The target is the disulfide bond reductase DsbH from Bacteroidota: MKLLSLFIVFALLPINWEPDFNNAKKTAEKDHKLILLNFSGSDWCGPCIVLRRDYLESPAFTDMANENLVLVNADFPRKKKNMGPPEQIKRNEALAETYNKEGSFPLTLLLDAQGKVLKTWHGKPESSPEQWTAEIKAICESRK

The starting antibody Fv, numbered sequentially along each chain, is: VH: QITLKESGPTLVKPTQTLTLTCTVSGFSFKRYVYHWIRQPPGKALEWLGVILRQDYKLYNAAFMSRLTITKDNSKNQVVLTMNNMDPVDTATYYCARSKFYGYLLDYWGQGTLVTVSS VL: DIQMTQSPSSLSASVGDRVTITCKASQDIYINIAWYQQKPGKAPKLLIYDADDRHTGVPDRFSGSGYGTDFTFTISSLQPEDIATYFCQQSDYKTWTFGQGTKLEIK

Predicted starting complex, target first:
Amino acid sequence: MKLLSLFIVFALLPINWEPDFNNAKKTAEKDHKLILLNFSGSDWCGPCIVLRRDYLESPAFTDMANENLVLVNADFPRKKKNMGPPEQIKRNEALAETYNKEGSFPLTLLLDAQGKVLKTWHGKPESSPEQWTAEIKAICESRK
Amino acid sequence: QITLKESGPTLVKPTQTLTLTCTVSGFSFKRYVYHWIRQPPGKALEWLGVILRQDYKLYNAAFMSRLTITKDNSKNQVVLTMNNMDPVDTATYYCARSKFYGYLLDYWGQGTLVTVSS
Amino acid sequence: DIQMTQSPSSLSASVGDRVTITCKASQDIYINIAWYQQKPGKAPKLLIYDADDRHTGVPDRFSGSGYGTDFTFTISSLQPEDIATYFCQQSDYKTWTFGQGTKLEIK
Repeated sequence: MKLLSLFIVFALLPINWEPDFNNAKKTAEKDHKLILLNFSGSDWCGPCIVLRRDYLESPAFTDMANENLVLVNADFPRKKKNMGPPEQIKRNEALAETYNKEGSFPLTLLLDAQGKVLKTWHGKPESSPEQWTAEIKAICESRK
Repeated sequence: QITLKESGPTLVKPTQTLTLTCTVSGFSFKRYVYHWIRQPPGKALEWLGVILRQDYKLYNAAFMSRLTITKDNSKNQVVLTMNNMDPVDTATYYCARSKFYGYLLDYWGQGTLVTVSS
Repeated sequence: DIQMTQSPSSLSASVGDRVTITCKASQDIYINIAWYQQKPGKAPKLLIYDADDRHTGVPDRFSGSGYGTDFTFTISSLQPEDIATYFCQQSDYKTWTFGQGTKLEIK
């Protein structure tokens, strides 16, 4: 029980973020899910850090996201040690060129499987993590 | 080397339109975004605005009614146009670059002093 | 707008001295502060970003610290070439405001 319980907890904690938006669109189409695209400055953007910690990593959000969303994080760190591979940098910049033209951080978009914007949130939500999660879930449900 | 250089008139009369050009070299022009900042003599720096990729623009609200920033990718140039100049607009004008994200002004031009007087 | 209050406005020190300059933000800016050096007749140069990170090529004697609203810039051992005006800047996406500057002179 302890070993099995530890394995289950460890296996369930990491939520999968898809690094490639083209793959995210394919998965969303196949699984009848929406895409949540988040633009973040993980090592410089205070509201981005709060959004990740208090919203995106909350149990309410992760449980809803596992059933309803494909998750894409476009991170733009400043420290050299935090930079991803060059191909990931290019993908993130291409996403920003399409979906974050004004350079707003954080920016969270809810997209359909074809990449059409359904909803945009600028900055950290004013609502609670549970309320924000319920809003997202309602949009996902309305499109089923 | 990375360079940015401002050019244009150094004397402008009140009510006239100022046009300044920033010419850059030593890096990929399209990968960066370009800011204009000014510094009145003996005073703090004032951010004026930025032109992003695909010509999206953000302006300081205090200046947005008379300020236009444009760019020409083929010439590696960014152009500031400021209408209805007044003596209080006397300042050194700088262009600077940043990454699209993060907004660090890591390289600046040498600046050009613009005097507004009769 | 976020206001940056820098102190002192001027400072005179000797070669080898430790120099400290402070900035206070009118609201919480996390670590989003940069420090610039501006020599007379020259453009500002970025020294420190994100409160404590040195820009490429900046000597180790320059450092920064702070979090929230209170930030400090330090020159550990002043050199003759460090004569300049130093500015803080909050680097948040929506506003770019600068401190009024600290003029540093050698005794």

All structures and outcomes described here come from computation, not from experiment.

When heavy-chain Arg53Leu is modeled, the complex with the target is stabilized. The arginine, in CDR-H2, only grazes target Glu93, Ala96 and Glu97. Leucine settles against target Ala96, Glu97 and Lys101 and forms a backbone-to-backbone hydrogen bond with that lysine, which heavy-chain Tyr56 now also contacts. Despite the nearby acids, the site appears to favor nonpolar packing over a long, charged side chain. This design becomes the incumbent, the best so far and the basis for further substitution.

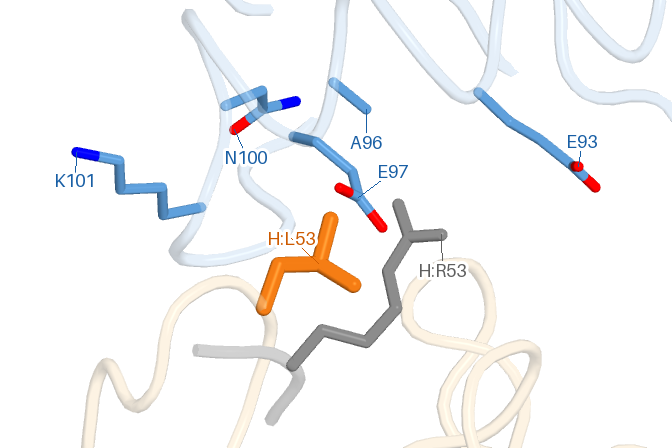
Heavy-chain Arg53Leu is shown with the old side chain in gray, the new one in orange, and target Glu93, Ala96, Glu97 and Lys101 in blue. Only one of the repeated predictions is pictured each time, with dashes for its possible hydrogen bonds; the text follows the consensus of the predictions, so the two can differ.

For light-chain Lys94Leu, the prediction is a decline in affinity from the incumbent. This CDR-L3 lysine forms a salt bridge with target Glu102, whereas leucine hardly reaches the glutamate. Loss of the charge pair is the likely cost, and the lysine stays.

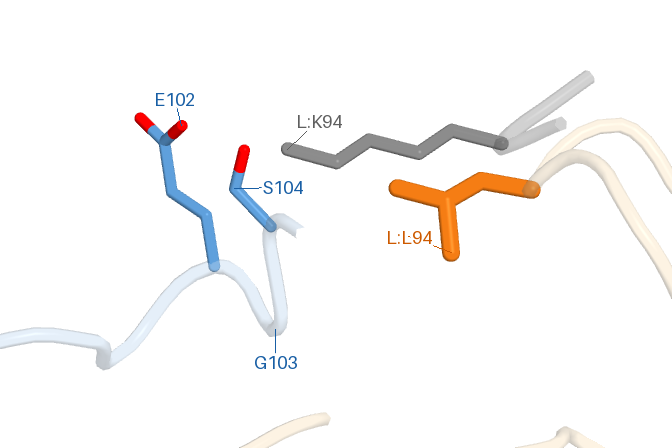
Light-chain Lys94Leu is shown with target Glu102, Gly103 and Ser104.

Predicted affinity for the heavy-chain Tyr103Leu design stays about the same. In the incumbent, this CDR-H3 tyrosine only brushes target Arg78, Glu102 and Gly103. Leucine keeps a marginal contact with the arginine, and heavy-chain Lys99 gains a salt bridge with target Glu93. Either the ring contributes little or the new bridge offsets its loss. The substitution is not carried forward.

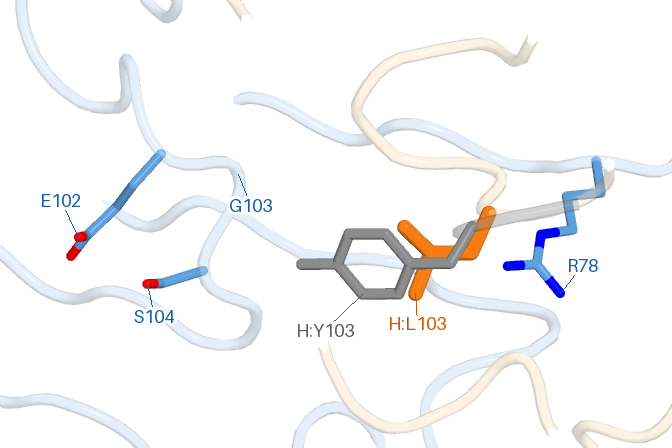
Heavy-chain Tyr103Leu is shown with target Arg78, Glu102 and Gly103.

In the heavy-chain Lys99Tyr design, predicted recognition of the target is poorer than in the incumbent. The CDR-H3 lysine lies just within reach of target Glu93, while tyrosine finds no lasting contact. Opposite charges attract even without close packing, which may explain why so peripheral a lysine is worth keeping.

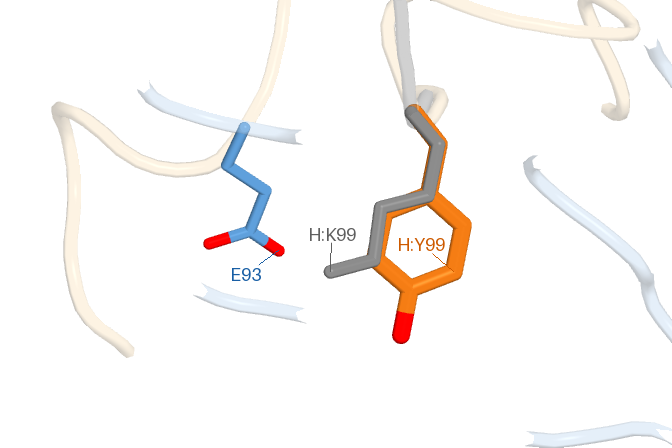
Heavy-chain Lys99Tyr is shown with target Glu93.

Modeling light-chain Asn32Tyr greatly destabilizes the complex. The CDR-L1 asparagine hydrogen-bonds to the backbone of target Trp44. With tyrosine, the antibody cannot be placed reliably on the target, so no new contacts can be described. A bulky ring plausibly does not fit where a small amide approaches the target backbone. The incumbent stands.

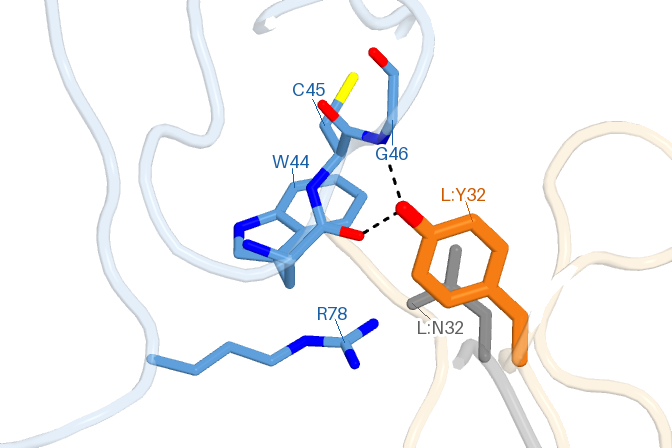
Light-chain Asn32Tyr is shown with target Trp44, Cys45, Gly46 and Arg78.

Heavy-chain Leu52Ile lowers computed affinity relative to the incumbent. The CDR-H2 leucine rests against target Glu102. Isoleucine contacts both target Lys101 and Glu102, and light-chain Asn32 gains a hydrogen bond to target Arg78. These added contacts do not explain the decline, and leucine is retained.

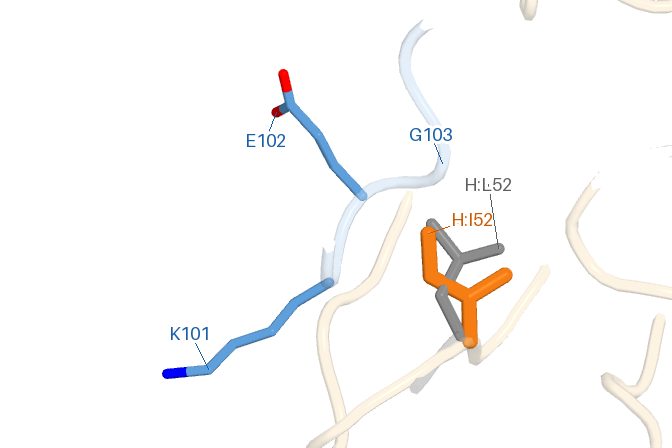
Heavy-chain Leu52Ile is shown with target Lys101, Glu102 and Gly103.

Predicted affinity for the light-chain Asp50Glu design goes up. The CDR-L2 aspartate already forms a salt bridge with target Arg78. Glutamate preserves it, lies against target Arg78 and Lys79, and adds a backbone hydrogen bond to the latter. The extra methylene probably lets the same charge fit this basic patch more closely.

Contacts also shift elsewhere. Heavy-chain Gln54 hydrogen-bonds to the backbone of target Glu97, and heavy-chain Arg31 meets target Lys90 despite their like charges. Heavy-chain Leu53 loses its packing against target Glu97, as does light-chain Tyr30 against target Gly46 and Ile49. This design, which retains heavy-chain Arg53Leu, becomes the incumbent.

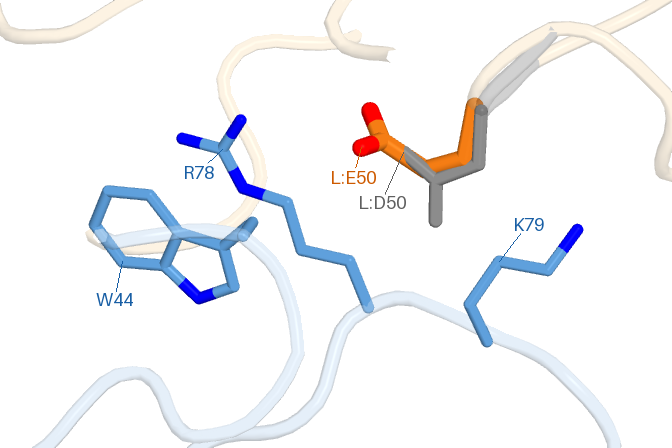
Light-chain Asp50Glu is shown with target Trp44, Arg78 and Lys79, the old antibody superimposed on the new pose.

In the heavy-chain Tyr101Val design, the target is expected to be recognized less well. Both residues at this CDR-H3 position contact target Phe76 and Phe105 and make a backbone hydrogen bond to target Arg78, but only tyrosine reaches target Glu93, for packing and a hydrogen bond. Heavy-chain Arg31 also leaves target Lys90, and heavy-chain Gln54 trades its hydrogen bond to target Glu97 for packing. Tyrosine, which is kept, seems suited to spanning an aromatic patch and its polar rim.

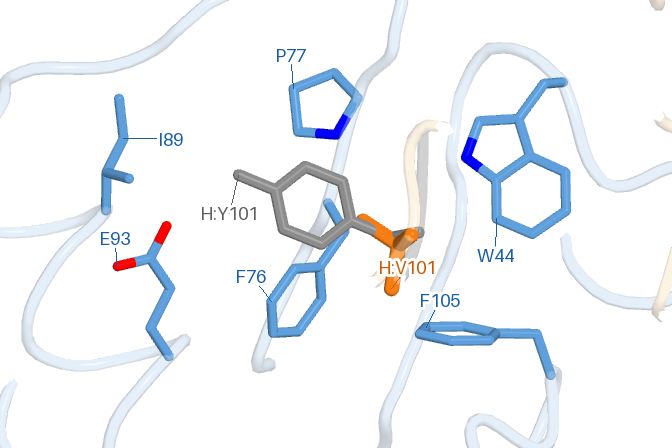
Heavy-chain Tyr101Val is shown with target Phe76, Glu93 and Phe105.

When heavy-chain Arg31Phe is modeled, the complex is destabilized. The CDR-H1 arginine sits against the like-charged target Lys90 but also forms a salt bridge with target Glu93. Phenylalanine instead lies along target Glu93, Ala94 and Glu97. Heavy-chain Phe100 loses contact with target Gly103, and light-chain Lys94 loses its hydrogen bond to the backbone of target Glu102. Packing apparently cannot replace the charge pair here, so arginine remains.

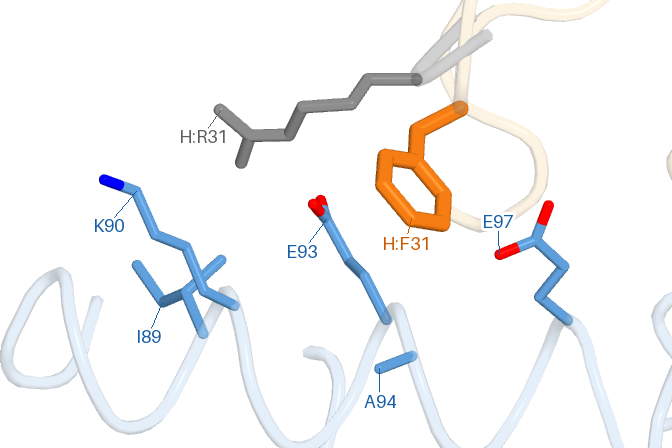
Heavy-chain Arg31Phe is shown with target Lys90, Glu93, Ala94 and Glu97.

For light-chain Asp53Asn, the prediction is a steep decline in affinity. The CDR-L2 aspartate lies against target Lys79, forms a salt bridge with it, and hydrogen-bonds to the backbone of target Lys80. Asparagine keeps only a glancing contact with target Lys79. Heavy-chain Arg31 also parts from target Lys90, and heavy-chain Gln54 loses its hydrogen bond. Because the amide is nearly the size of the acid, the missing charge is the likely cause. The incumbent is unchanged.

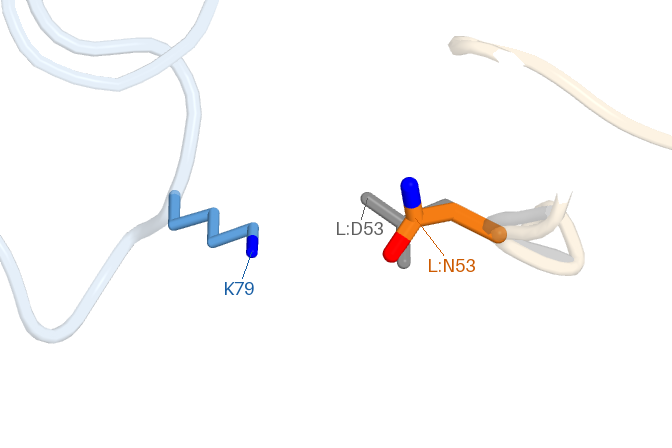
Light-chain Asp53Asn is shown with target Lys79, the old antibody superimposed on the new pose.

Predicted affinity for the heavy-chain Leu53Ala design goes down. Leucine fits against target Ala96 and Lys101, whereas alanine scarcely reaches the lysine. Heavy-chain Arg31 loses its packing against target Lys90, and heavy-chain Gln54 its hydrogen bond to target Glu97. A methyl group seems too small to cover this surface, and leucine stays.

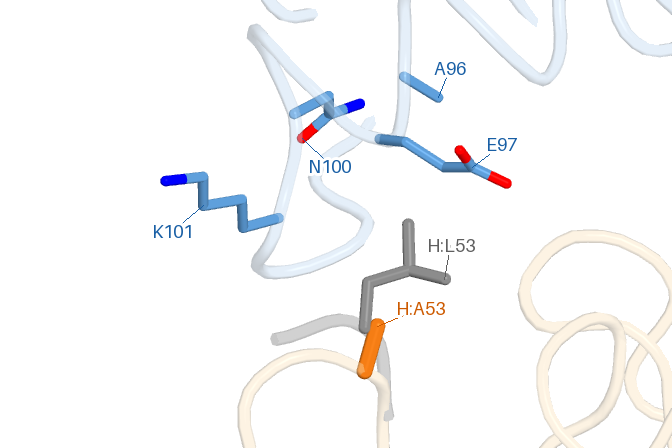
Heavy-chain Leu53Ala is shown with target Ala96, Glu97 and Lys101.

In the light-chain Ser91Asp design, computed recognition is about equal to that of the incumbent. This CDR-L3 position keeps its backbone hydrogen bond to target Arg78 and gains a salt bridge with it, while light-chain Lys94 loses its hydrogen bond to the backbone of target Glu102. Another acid may add little because light-chain Glu50 already pairs with that arginine. Serine is retained.

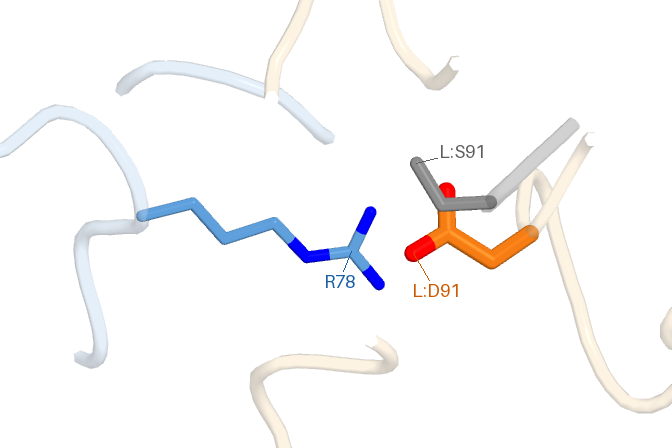
Light-chain Ser91Asp is shown with target Arg78.

Modeling heavy-chain Leu52His gives a less stable complex. Histidine replaces leucine's packing against target Glu102 with a hydrogen bond to that residue's backbone. Meanwhile, heavy-chain Leu53 separates from target Ala96, and heavy-chain Arg31 from target Lys90. Since isoleucine also fares worse, leucine's particular shape may matter more than nonpolar character alone. The incumbent stands.

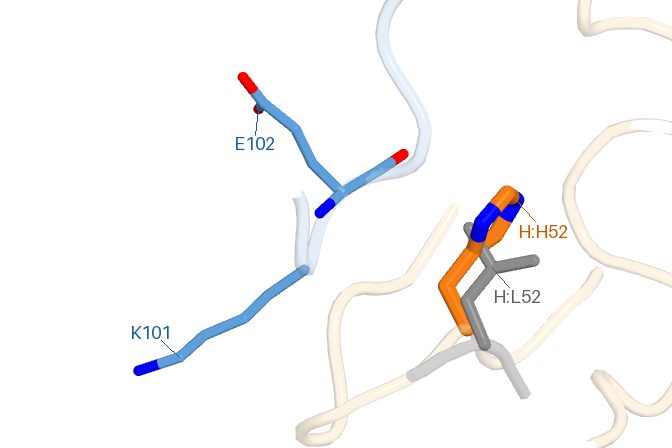
Heavy-chain Leu52His is shown with target Lys101 and Glu102.

Light-chain Asp52Ser brings no clear departure from the incumbent's predicted affinity. The CDR-L2 aspartate forms a salt bridge with target Lys79, which serine merely brushes. Heavy-chain Tyr101 also loses its contacts with target Glu93, and heavy-chain Tyr103 its packing against target Arg78. The bridge may be dispensable because light-chain Asp53 engages the same lysine. The substitution is not adopted.

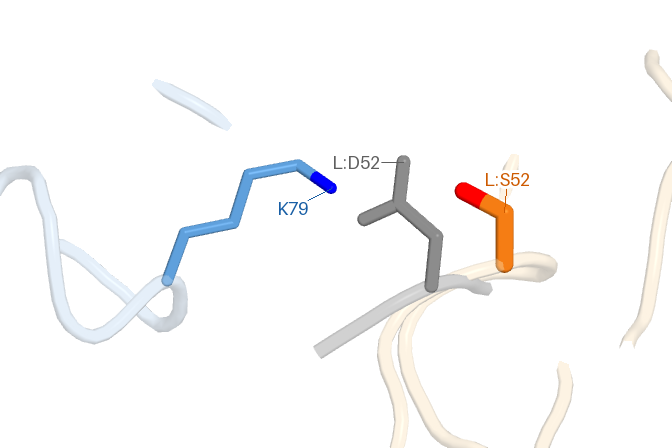
Light-chain Asp52Ser is shown with target Lys79.

Predicted affinity for the heavy-chain Leu53Asp design falls. Aspartate gives up leucine's packing against target Ala96 and Lys101 and holds no persistent contact. Heavy-chain Arg31 again leaves target Lys90, and heavy-chain Gln54 loses its hydrogen bond. A short acid offers little nonpolar surface and may be repelled by target Glu97, so leucine remains.

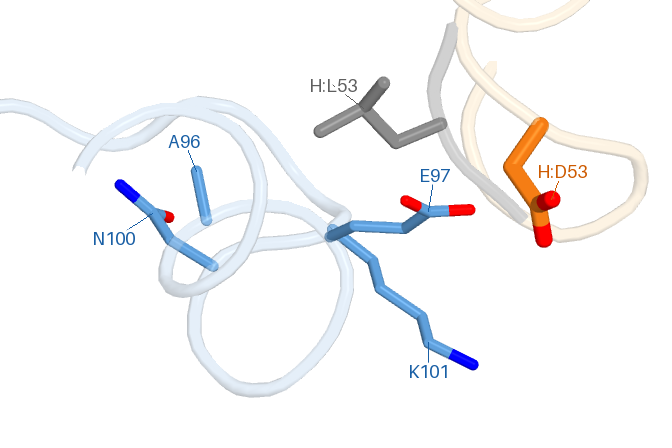
Heavy-chain Leu53Asp is shown with target Ala96, Glu97 and Lys101.

In the heavy-chain Gly102Ser design, predicted recognition improves over the incumbent. Both residues make a backbone hydrogen bond from CDR-H3 to target Arg78, so local contacts do not explain the gain. Elsewhere, heavy-chain Leu53 regains its packing against target Glu97. Serine is less flexible than glycine and might steady the loop. This design becomes the incumbent.

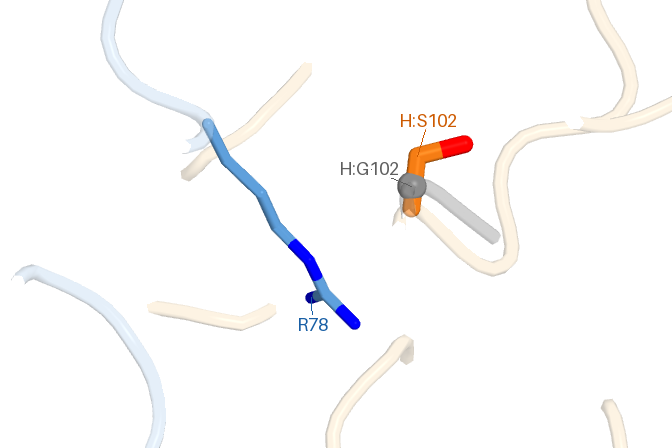
Heavy-chain Gly102Ser is shown with target Arg78.

When heavy-chain Tyr56Leu is modeled, the complex is destabilized. The CDR-H2 tyrosine covers target Lys101 and Glu102, but leucine reaches only the glutamate. Heavy-chain Leu52 and Leu53 lose their packing against target Glu102 and Glu97, respectively, although light-chain Tyr93 gains contacts with target Phe105. The broad ring probably helps seat the whole loop, and it is retained.

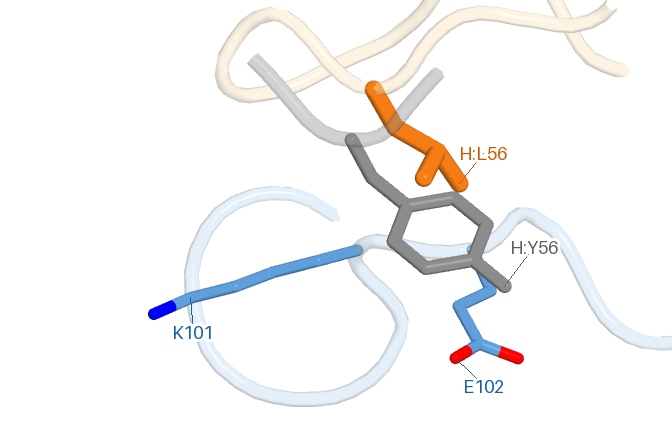
Heavy-chain Tyr56Leu is shown with target Lys101 and Glu102.

The best design overall combines heavy-chain Arg53Leu/Gly102Ser with light-chain Asp50Glu. It is predicted to bind far better than the starting antibody, and its interface is modeled with confidence.

Its sequence is: VH: QITLKESGPTLVKPTQTLTLTCTVSGFSFKRYVYHWIRQPPGKALEWLGVILLQDYKLYNAAFMSRLTITKDNSKNQVVLTMNNMDPVDTATYYCARSKFYSYLLDYWGQGTLVTVSS VL: DIQMTQSPSSLSASVGDRVTITCKASQDIYINIAWYQQKPGKAPKLLIYEADDRHTGVPDRFSGSGYGTDFTFTISSLQPEDIATYFCQQSDYKTWTFGQGTKLEIK

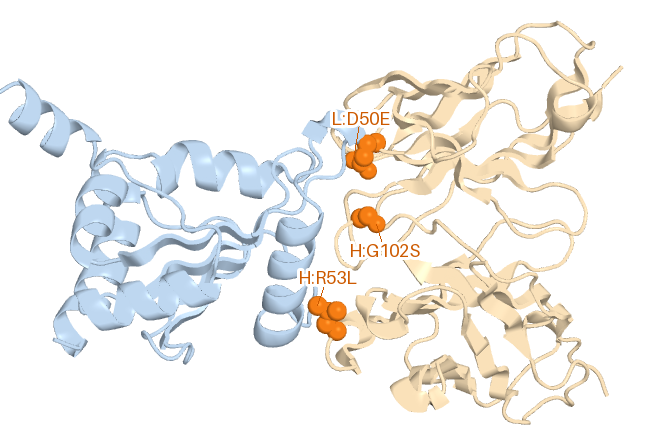
The whole final complex is shown with the target in pale blue, the antibody in pale orange, and the side chains that differ from the start as orange spheres.

The predictions favor a binder that matches each part of the DsbH surface with a different chemistry. Opposite the basic stretch from target Arg78 to Lys80, they favor acids, specifically glutamate at light-chain position 50 and aspartate at light-chain position 53. Opposite target Glu93 and Glu102, they favor the positive charges of heavy-chain Arg31, heavy-chain Lys99 and light-chain Lys94. Not every salt bridge counts equally, since adding one at light-chain position 91 or removing one at light-chain position 52 changes little.

Along target Ala96 to Glu102, the preferred packing comes from leucines at heavy-chain positions 52 and 53 and tyrosine at heavy-chain position 56. Target Phe76 and Phe105 are met by the aromatic rings of heavy-chain Phe100, which is not varied, and heavy-chain Tyr101. Serine is favored over glycine at heavy-chain position 102, while the neighboring position 103 accepts tyrosine or leucine.

The largest predicted penalties come from neutralizing light-chain Asp53 and from replacing light-chain Asn32 with a bulky ring beside target Trp44. The predictions also argue against exchanging the interface's basic residues for hydrophobic or aromatic ones, reshaping heavy-chain Leu52, shrinking or charging heavy-chain Leu53, and reducing heavy-chain Tyr56 or Tyr101 to a smaller aliphatic side chain.